# Redesigning a minibinder for a DUF971 protein

The target was a DUF971 domain-containing protein from Verrucomicrobiaceae.

Target sequence: MIHAPCMASAFAQATVIGNELAIAFADGEELYLPLPMLRRACPCASCQGEPDALGRVVKPVVELGPRAFDLVKIDPIGGYALQFGWGDGHATGLYSFDYLRQLSLLGE

Starting binder: SRRRFLKKIIAYFEKEVGKDSPFVKELKEVFEKEPKLLAMINFIQDYLEKNRKDKDYERILKAYNRMQIQ

Co-folded model of the target and the binder:
């Protein structure tokens, strides 16, 4: 299980050209993700909304400037996910590799 | 999408380094032989390691670092 290197498919490379990210894994899988789609799909609570102190779910109305779509940092997390840092300072989203694969298919 | 993305990498280096650069010419050959992201990235890394005296070395290195994410 843990000694199976193929199952731990290491994140090998990330490359940005224009508004598109390509991710390569050690097993040869490559994902292609438009940056605006990736930013809008951020799964974090700030992007999805949280109940306030009164129990109401307030959906955030956030106007995303052009820097919101600039990818400036990628942090691998626990061998199963990536955390992205964006040019507007947003960095709270944790994207599992399965979620990234799902998004890559939708972007086709 | 894969092929289109890889062509953007070539165009990027043509702009940053020059169409007549031996580096760019070799990068195009790698693309034609094996159009995969890792093959092209491995070539760039290997070229930089083995060609530190190339007249375009600093431009290649800066362009490469700019397209990579930390």
């Amino acid at each position: 299980m843990i000694h199976a290197p193929c199952m731990a498919s290491a994140f090998a490379q990330a490359t940005v050209i224009g508004n598109e990210l390509a991710i390569a894994f050690a097993d040869g899988e490559e994902l292609y993700l438009p940056l605006p789609m990736l930013r809008r799909a951020c799964p974090c609570a700030s992007c999805q909304g949280e109940p306030d102190a009164l129990g109401r779910v307030v959906k955030p109305v956030v106007e995303l400037g052009p820097r919101a779509f600039d990818l400036v940092k990628i942090d691998p997390i626990g061998g199963y996910a990536l955390q992205f840092g964006w040019g507007d300072g947003h960095a709270t989203g944790l994207y599992s590799f399965d979620y990234l694969r799902q998004l890559s298919l939708l972007g086709e | 999408s894969r092929r289109r993305f890889l062509k953007k990498i070539i165009a990027y280096f043509e702009k940053e380094v020059g169409k007549d650069s031996p580096f760019v010419k070799e990068l195009k050959e790698v693309f034609e032989k094996e159009p995969k992201l890792l093959a092209m990235i491995n070539f760039i890394q290997d070229y930089l390691e083995k060609n530190r005296k190339d007249k375009d070395y600093e431009r290649i290195l800066k362009a490469y670092n700019r397209m990579q994410i930390q």

All structures and outcomes here were computed, by predicting each complex and assessing its interface, and none was measured.

1. The first trial paired Arg2Val with Gln68Tyr. In the starting binder, Arg2 on helix 1 lay against the target's Tyr32, and Gln68 on helix 4 hydrogen-bonded to the target's Gln13 and Thr15. With these swaps introduced, predicted binding weakened sharply, and the starting design remained the incumbent. The variant could not be placed reliably on the target, so there were no new contacts to read. A rigid ring may be a poor substitute for a flexible amide between polar neighbours, but either swap could have been responsible.

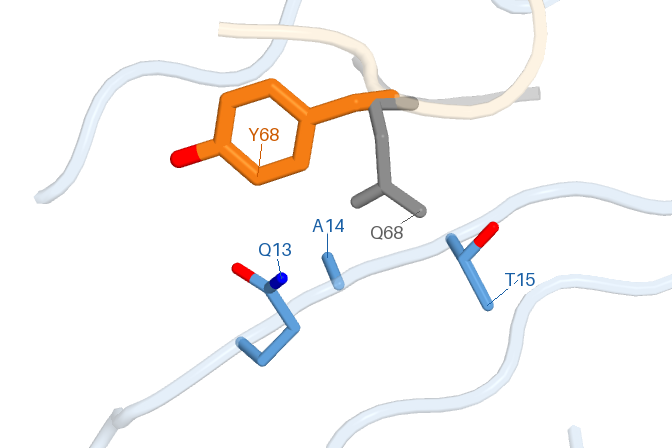
Gln68Tyr beside target Gln13, Ala14 and Thr15, with the old side chain gray, the new one orange and the target's residues blue. In every panel, a dashed line is a polar contact in that particular model; some don't hold up in repeat predictions, and the text doesn't count them.

2. Next came Ile9Met and Gln45Arg. Ile9 on helix 1 rested on the target's Ile17, while Gln45 on helix 3 only grazed the target's Gln13. With both included, the binder was predicted to outbind the incumbent, and it took over. Met9 made only light contact with target Thr15 and Ile17, but Arg45 formed a hydrogen bond to Gln13. Arginine's longer reach could explain the gain, though the swaps were not separated here.

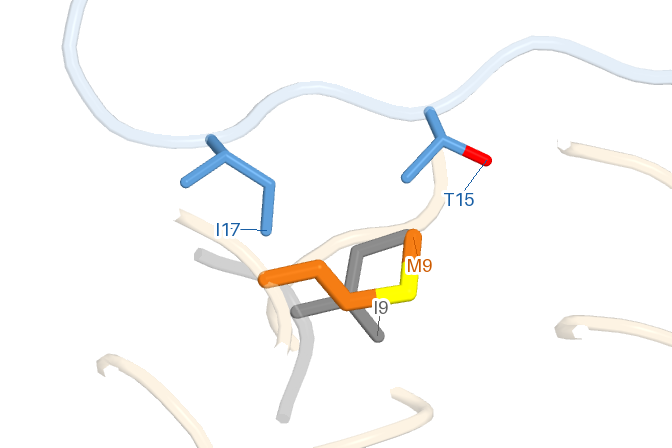
Ile9Met beside target Thr15 and Ile17.

3. This trial combined Arg2Leu with Ile69Thr. Arg2 leaned on target Tyr32, and Ile69, in the binder's C-terminal loop, sat among target Val16, Leu71, Lys73 and Ile74. The pair was a loss for predicted binding and was dropped. Leu2 still met Tyr32, but Thr69 kept only Val16 and Ile74. Putting a hydroxyl into this largely hydrophobic patch probably cost packing without offering anything in return.

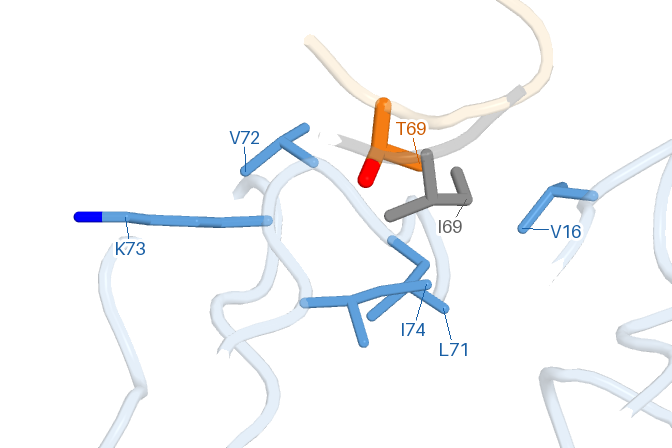
Ile69Thr among target Val16, Leu71, Val72, Lys73 and Ile74.

4. Lys36Ser was tried with the reversion Arg45Gln. Lys36, in a binder loop, brushed target Gly28 and Glu30, and Arg45 held its hydrogen bond to target Gln13. Put simply, the modelled binder stuck about as well as before, and the incumbent stayed. Ser36 just reached Glu30, and Gln45 had no consistent partner. Meanwhile, binder Leu37 gained contact with target Ala24, and binder Gln68 a hydrogen bond to target Thr15. Either the arginine's bond was worth little, or these other changes offset its loss.

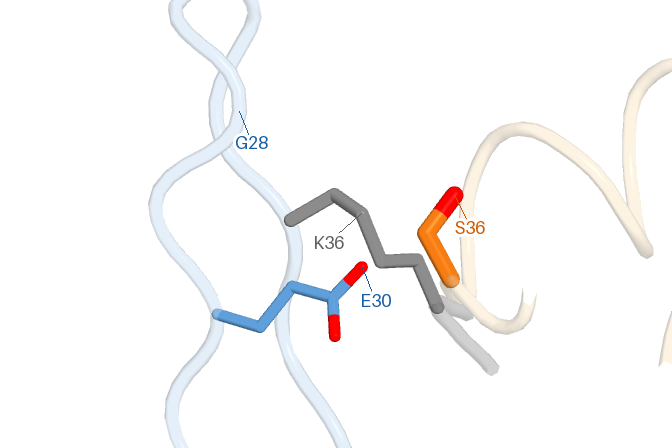
Lys36Ser near target Gly28 and Glu30.

5. Lys36Ser returned, now with Ile69Val. Lys36 skimmed target Gly28 and Glu30, and Ile69 touched target Val16, Leu71, Lys73 and Ile74. Predicted binding went up, and both swaps were carried forward. Ser36 again made little contact, while Val69 kept the isoleucine's partners and added target Val72. Binder Leu37 also picked up target Gln13, Thr15 and Ala24. Valine may have seated the tail more comfortably while keeping it hydrophobic, although a contribution from Ser36 could not be excluded.

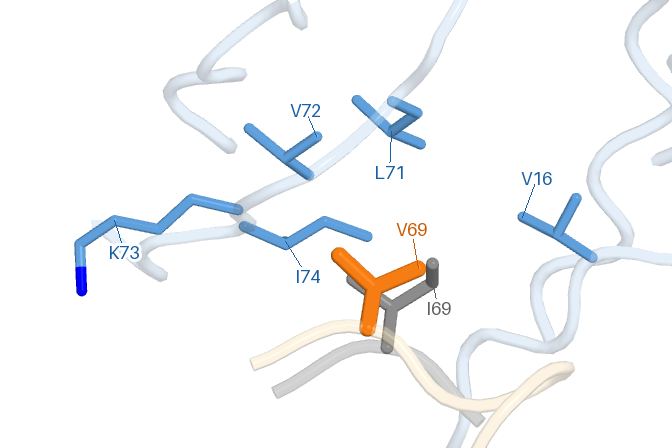
Ile69Val among target Val16, Leu71, Val72, Lys73 and Ile74.

6. Ser1Trp and Gln68Trp altered both ends of the binder. Ser1 lay just within reach of target Tyr32, and Gln68 hydrogen-bonded to target Gln13. The pair appeared to hurt predicted binding badly and was discarded. No trustworthy bound arrangement emerged. As in trial 1, an aromatic residue at 68 accompanied this result, which suggested a poor fit there, though each time a second swap clouded the comparison.

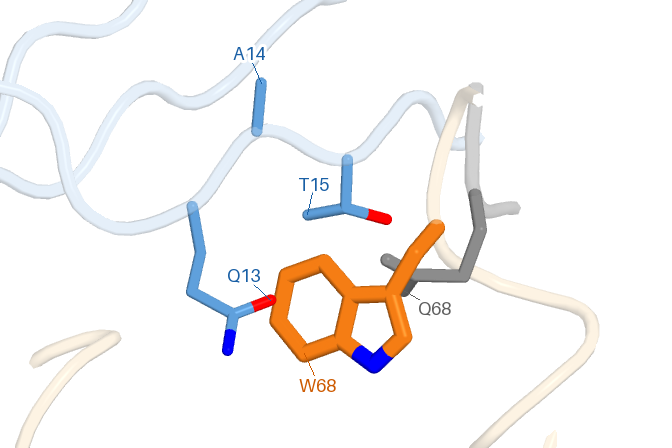
Gln68Trp beside target Gln13, Ala14 and Thr15.

7. The next swaps were Lys8Asn and Ile41Val. Lys8 on helix 1 formed a salt bridge with target Glu20, and Ile41 on helix 3 pressed against target Gln13. Once they were introduced, predicted binding improved, giving a new incumbent. Asn8 gave up the bridge and merely brushed target Ile17, while Val41 stayed on Gln13. Binder Tyr12 regained its contact with Ile17, and binder Gln68 its hydrogen bond to target Thr15. Smaller side chains perhaps let their neighbours settle better, and a salt bridge can be worth little when water competes for both charges.

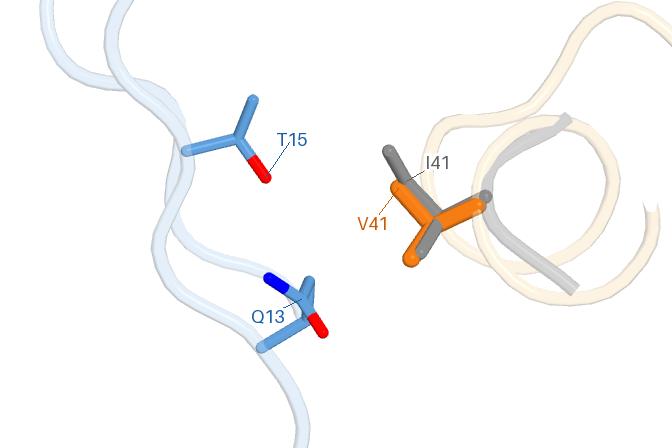
Ile41Val beside target Gln13 and Thr15.

8. Val41Ile and Val69Ile restored two starting residues. Val41 touched target Gln13, and Val69 touched target Val16, Val72, Lys73 and Ile74. With both isoleucines included, the binder was expected to fall far short of the incumbent, so the valines stayed. Ile41 still met Gln13, and Ile69 exchanged Val72 for target Leu71. So small a change in contacts hardly explained the size of the drop, but the direction agreed with trials 5 and 7: at least one site seemed to prefer valine.

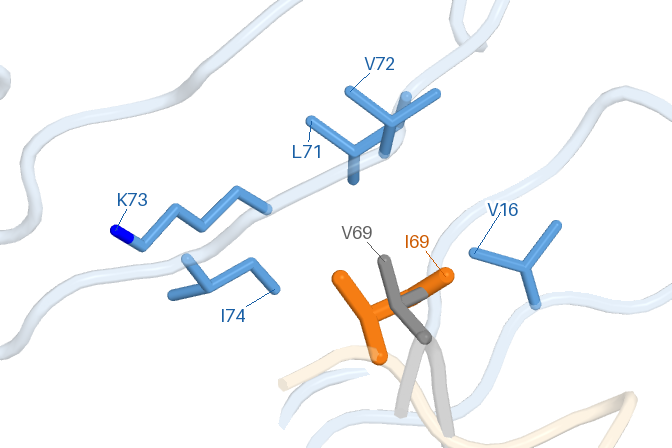
Val69Ile among target Val16, Leu71, Val72, Lys73 and Ile74.

9. Asn8Tyr came with Val41Leu. Asn8 had only a glancing contact with target Ile17, and Val41 rested on target Gln13. The combination was a large loss for computed binding and was not kept. The new side chains met the same partners, but binder Leu37 and Gln68 lost their packing and hydrogen bond, respectively, with Gln13, and binder Val69 slipped off target Val72. Extra bulk at 41 may have nudged the interface apart, though Tyr8 could have contributed.

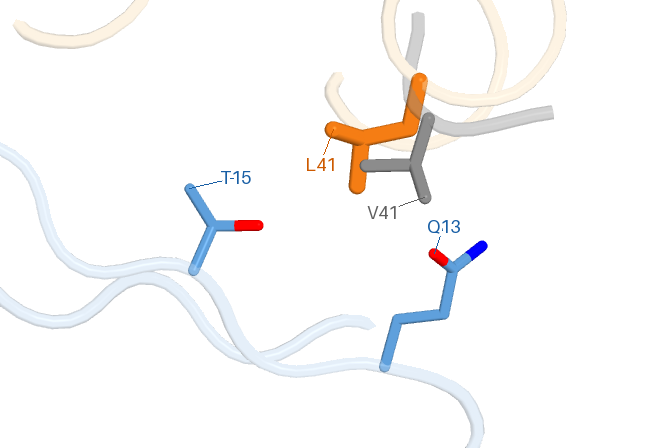
Val41Leu beside target Gln13 and Thr15.

10. This trial joined Leu38Val to Met67Ile. Leu38 on helix 3 covered target Ala24. Met67 on helix 4 lay across target Thr15 and Ile17 and made a main-chain hydrogen bond with target Val16. In short, the variant was predicted to stick less tightly, and the incumbent held. Ile67 preserved the methionine's contacts, while Val38 left Ala24 and bonded through its backbone to target Glu30. Binder Leu37 lost target Gln13 and Thr15, and binder Gln68 its bond to Gln13. Both replacements branch close to the backbone, which may have disturbed how the helices sat.

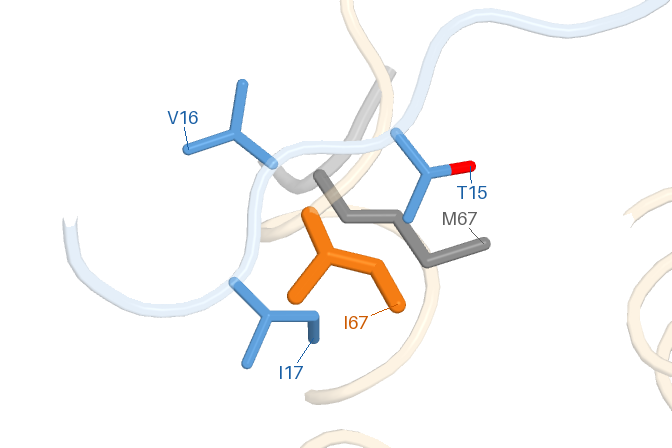
Met67Ile beside target Thr15, Val16 and Ile17.

11. Phe5Val was paired with Met67Asn. Phe5 on helix 1 spread over target Thr15, Ile17, Glu20, Ala22 and Tyr32, sharing Thr15 and Ile17 with binder Met67. Predicted binding went down steeply, and neither swap was retained. Val5 no longer reached Thr15 or Ala22, Asn67 kept only the main-chain bond to target Val16, and binder Tyr12 came off Ile17. The likely cost was the loss of hydrophobic cover over this target strand.

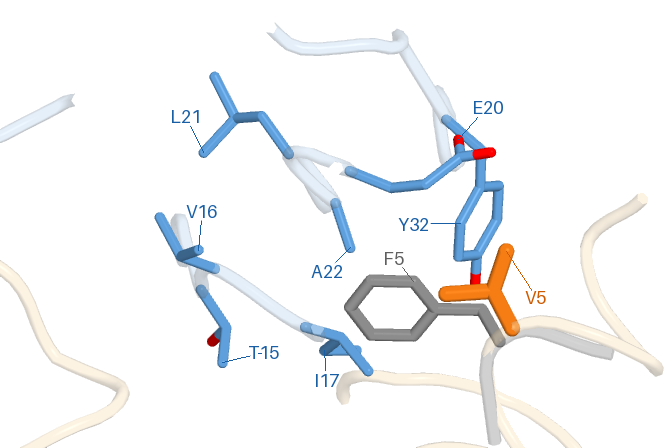
Phe5Val with target Thr15, Ile17, Glu20, Ala22 and Tyr32.

12. Phe5Trp and Met67Glu changed the same two residues, both of which lay on target Thr15 and Ile17. These swaps seemed to do severe harm in the prediction and were set aside. The modelled complex was too uncertain to interpret. Tryptophan might have been too large for its site, or glutamate's charge unwelcome beside Ile17.

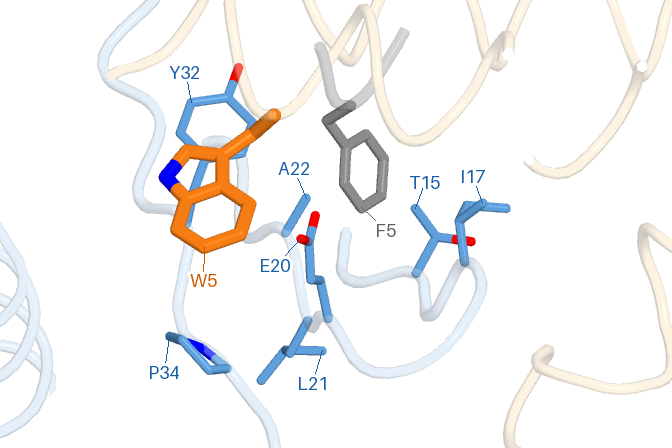
Phe5Trp with target Thr15, Ile17, Glu20, Ala22, Tyr32 and Pro34.

13. Leu38Lys was tried with Gln68Met. Leu38 sat on target Ala24, and Gln68 hydrogen-bonded to target Gln13 and Thr15. When these swaps went in, modelled binding weakened, leaving the incumbent unchanged. Lys38 traded Ala24 for a backbone bond to target Glu30. Met68 touched Gln13 and Thr15 without hydrogen bonding. The binder's tail gained main-chain bonds, from Val69 to target Ala14 and from Gln70 to target Ile74, but these apparently did not repay the lost side-chain interactions.

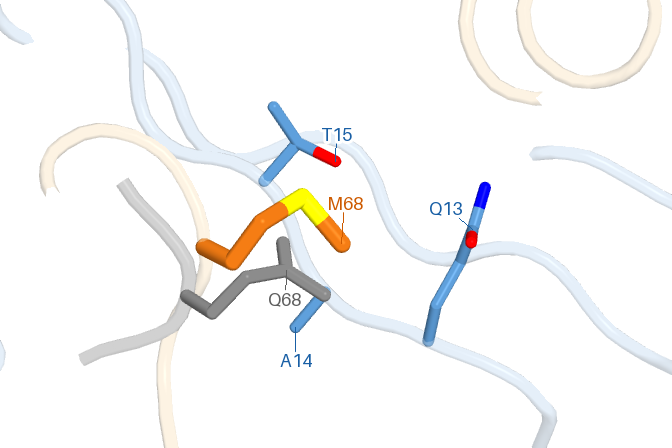
Gln68Met beside target Gln13, Ala14 and Thr15.

14. Leu37His and Arg45Ser both fell on helix 3. Leu37 contacted target Gln13, Thr15, Ala22, Ile23 and Ala24, with a backbone bond to target Glu30, and Arg45 bonded to Gln13. Carrying this pair, the binder was predicted to trail the incumbent by a wide margin, and it was dropped. His37 gained a hydrogen bond to Thr15 and reached target Tyr32, but left Ile23 and Ala24. Ser45 made no lasting contact, and binder Gln68 lost its bond to Thr15. Since removing Arg45 was tolerated in trial 4, the likelier culprit was a polar ring on an apolar patch.

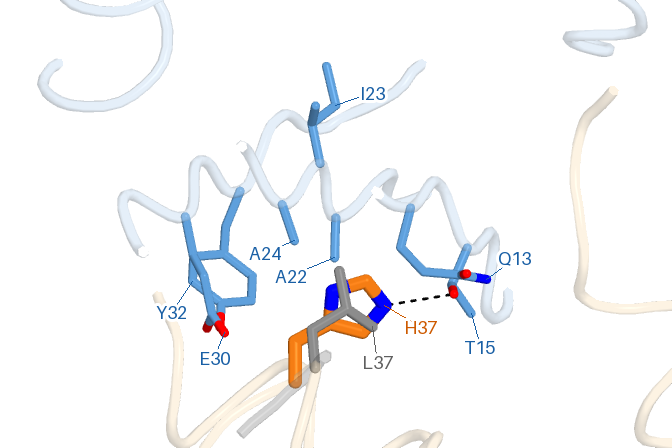
Leu37His with target Gln13, Thr15, Ala22, Ile23, Ala24, Glu30 and Tyr32.

15. Phe5Tyr came with Val69Leu. Phe5 lay on target Thr15, Ile17, Glu20, Ala22 and Tyr32, and Val69 on target Val16, Val72, Lys73 and Ile74. The pair was roughly neutral for predicted binding and did not displace the incumbent. Tyr5 kept most of the ring's packing and hydrogen-bonded to the Thr15 side chain and the backbone of Thr15 and Ile17. Leu69 added target Leu71. Against that, binder Leu37 lost target Gln13 and Thr15, and binder Gln68 its bond to Gln13, so gains and losses may have cancelled.

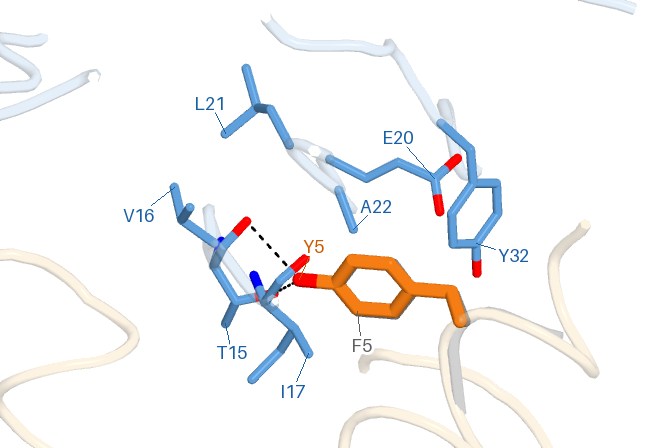
Phe5Tyr with target Thr15, Ile17, Glu20, Ala22 and Tyr32.

16. The swaps here were Tyr12Phe and Val69Phe. Tyr12 on helix 1 leaned on target Ile17, and Val69 occupied its patch around target Val16 and Ile74. Simply put, the binder was predicted to hold on far less tightly, and both were rejected. Phe12 kept Ile17, and Phe69 kept all the valine's partners and added target Leu71, but binder Gln68 lost its bond to target Thr15. The contacts offered little explanation for so large a drop, although a bulky ring at 69 may have strained the tail.

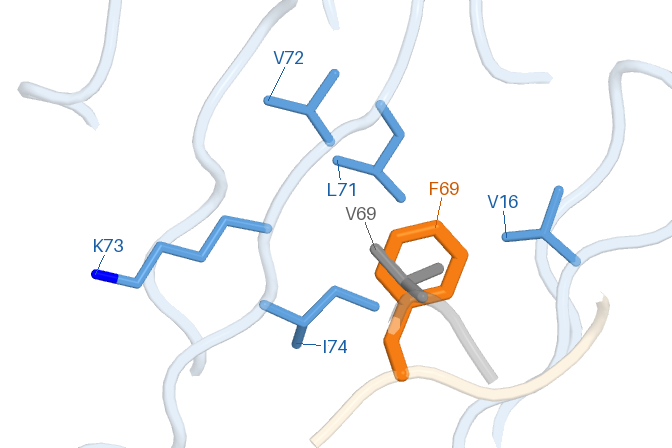
Val69Phe among target Val16, Leu71, Val72, Lys73 and Ile74.

17. Asn8Lys and Val69Ile were both reversions. Asn8 grazed target Ile17, and Val69 met target Val16, Val72, Lys73 and Ile74. Computed binding went down, and the incumbent stood. Lys8 recovered its salt bridge to target Glu20, and Ile69 again took target Leu71 in place of Val72. The bridge was not enough to rescue the pair, and the result fitted a preference for valine over isoleucine at 69.

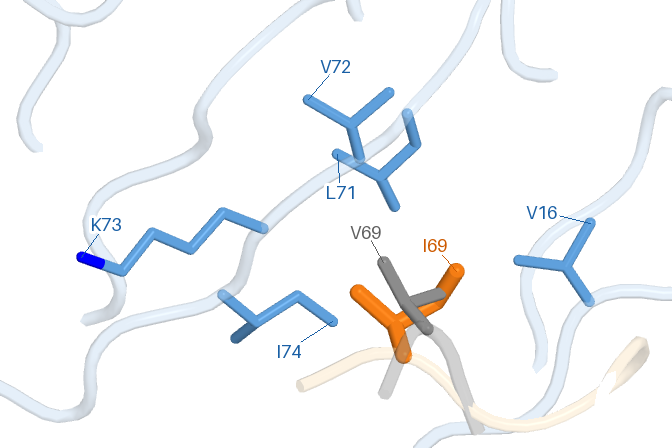
Val69Ile beside target Val16, Leu71, Val72, Lys73 and Ile74.

18. Phe5Asn was combined with Val69Tyr. Phe5 spanned the target surface between Thr15 and Tyr32, and Val69 nestled by target Val16 and Ile74. The swaps appeared to hurt predicted binding greatly and were not adopted. No dependable binding mode was found. Earlier trials made both suspect, since one removed the ring at 5 and the other put a ring at 69.

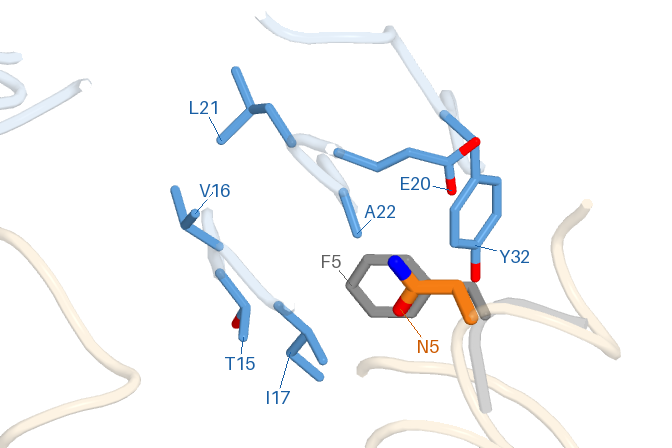
Phe5Asn with target Thr15, Ile17, Glu20, Ala22 and Tyr32.

The best design overall came from trial 7 and was predicted to bind far better than the start. It carried Lys8Asn, Ile9Met, Lys36Ser, Ile41Val, Gln45Arg and Ile69Val, and its interface was modelled with confidence.

Final binder: SRRRFLKNMIAYFEKEVGKDSPFVKELKEVFEKEPSLLAMVNFIRDYLEKNRKDKDYERILKAYNRMQVQ

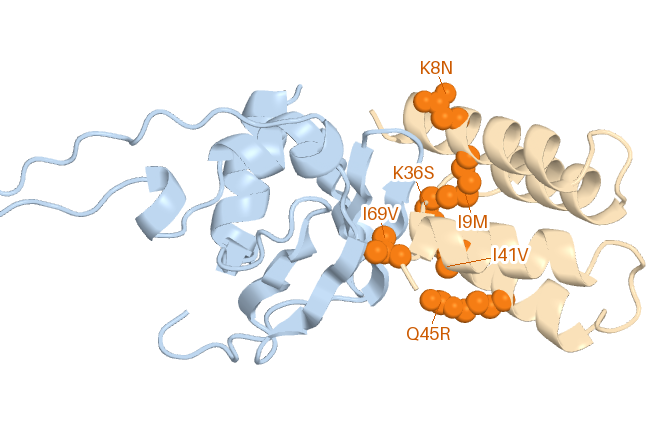
The final complex, with the target pale blue, the binder pale orange and the side chains that differ from the start as orange spheres.

The predictions favored a binder that covered the target's strands with well-fitted hydrophobic side chains, although every swap came paired, so preferences at single positions remained inferences. Binder Phe5, Met9, Tyr12 and Met67 gathered around target Ile17, with Met67 also bonded by its main chain to target Val16. Position 5 suited phenylalanine and seemed to tolerate tyrosine, and 67 did best with flexible, apolar methionine. Leucines at binder positions 37 and 38 suited the target's Ala22 to Ala24 patch. Small valines were favored at 41 and 69, with leucine a possible alternative at 69. The polar contacts included binder Gln68 with target Gln13 and Thr15, binder Arg2 with target Glu30, and the apparently less essential binder Arg45 with Gln13.

The predictions disfavored designs with small residues or tryptophan at 5, polar or charged replacements at 37, 38 or 67, and β-branching at 38 or 67. They also went against extra bulk at 41, aromatics or methionine at 68, and aromatics or threonine at 69. An added hydrogen bond or salt bridge was no guarantee of better predicted binding, and preserving the fit of the surrounding side chains seemed to matter more.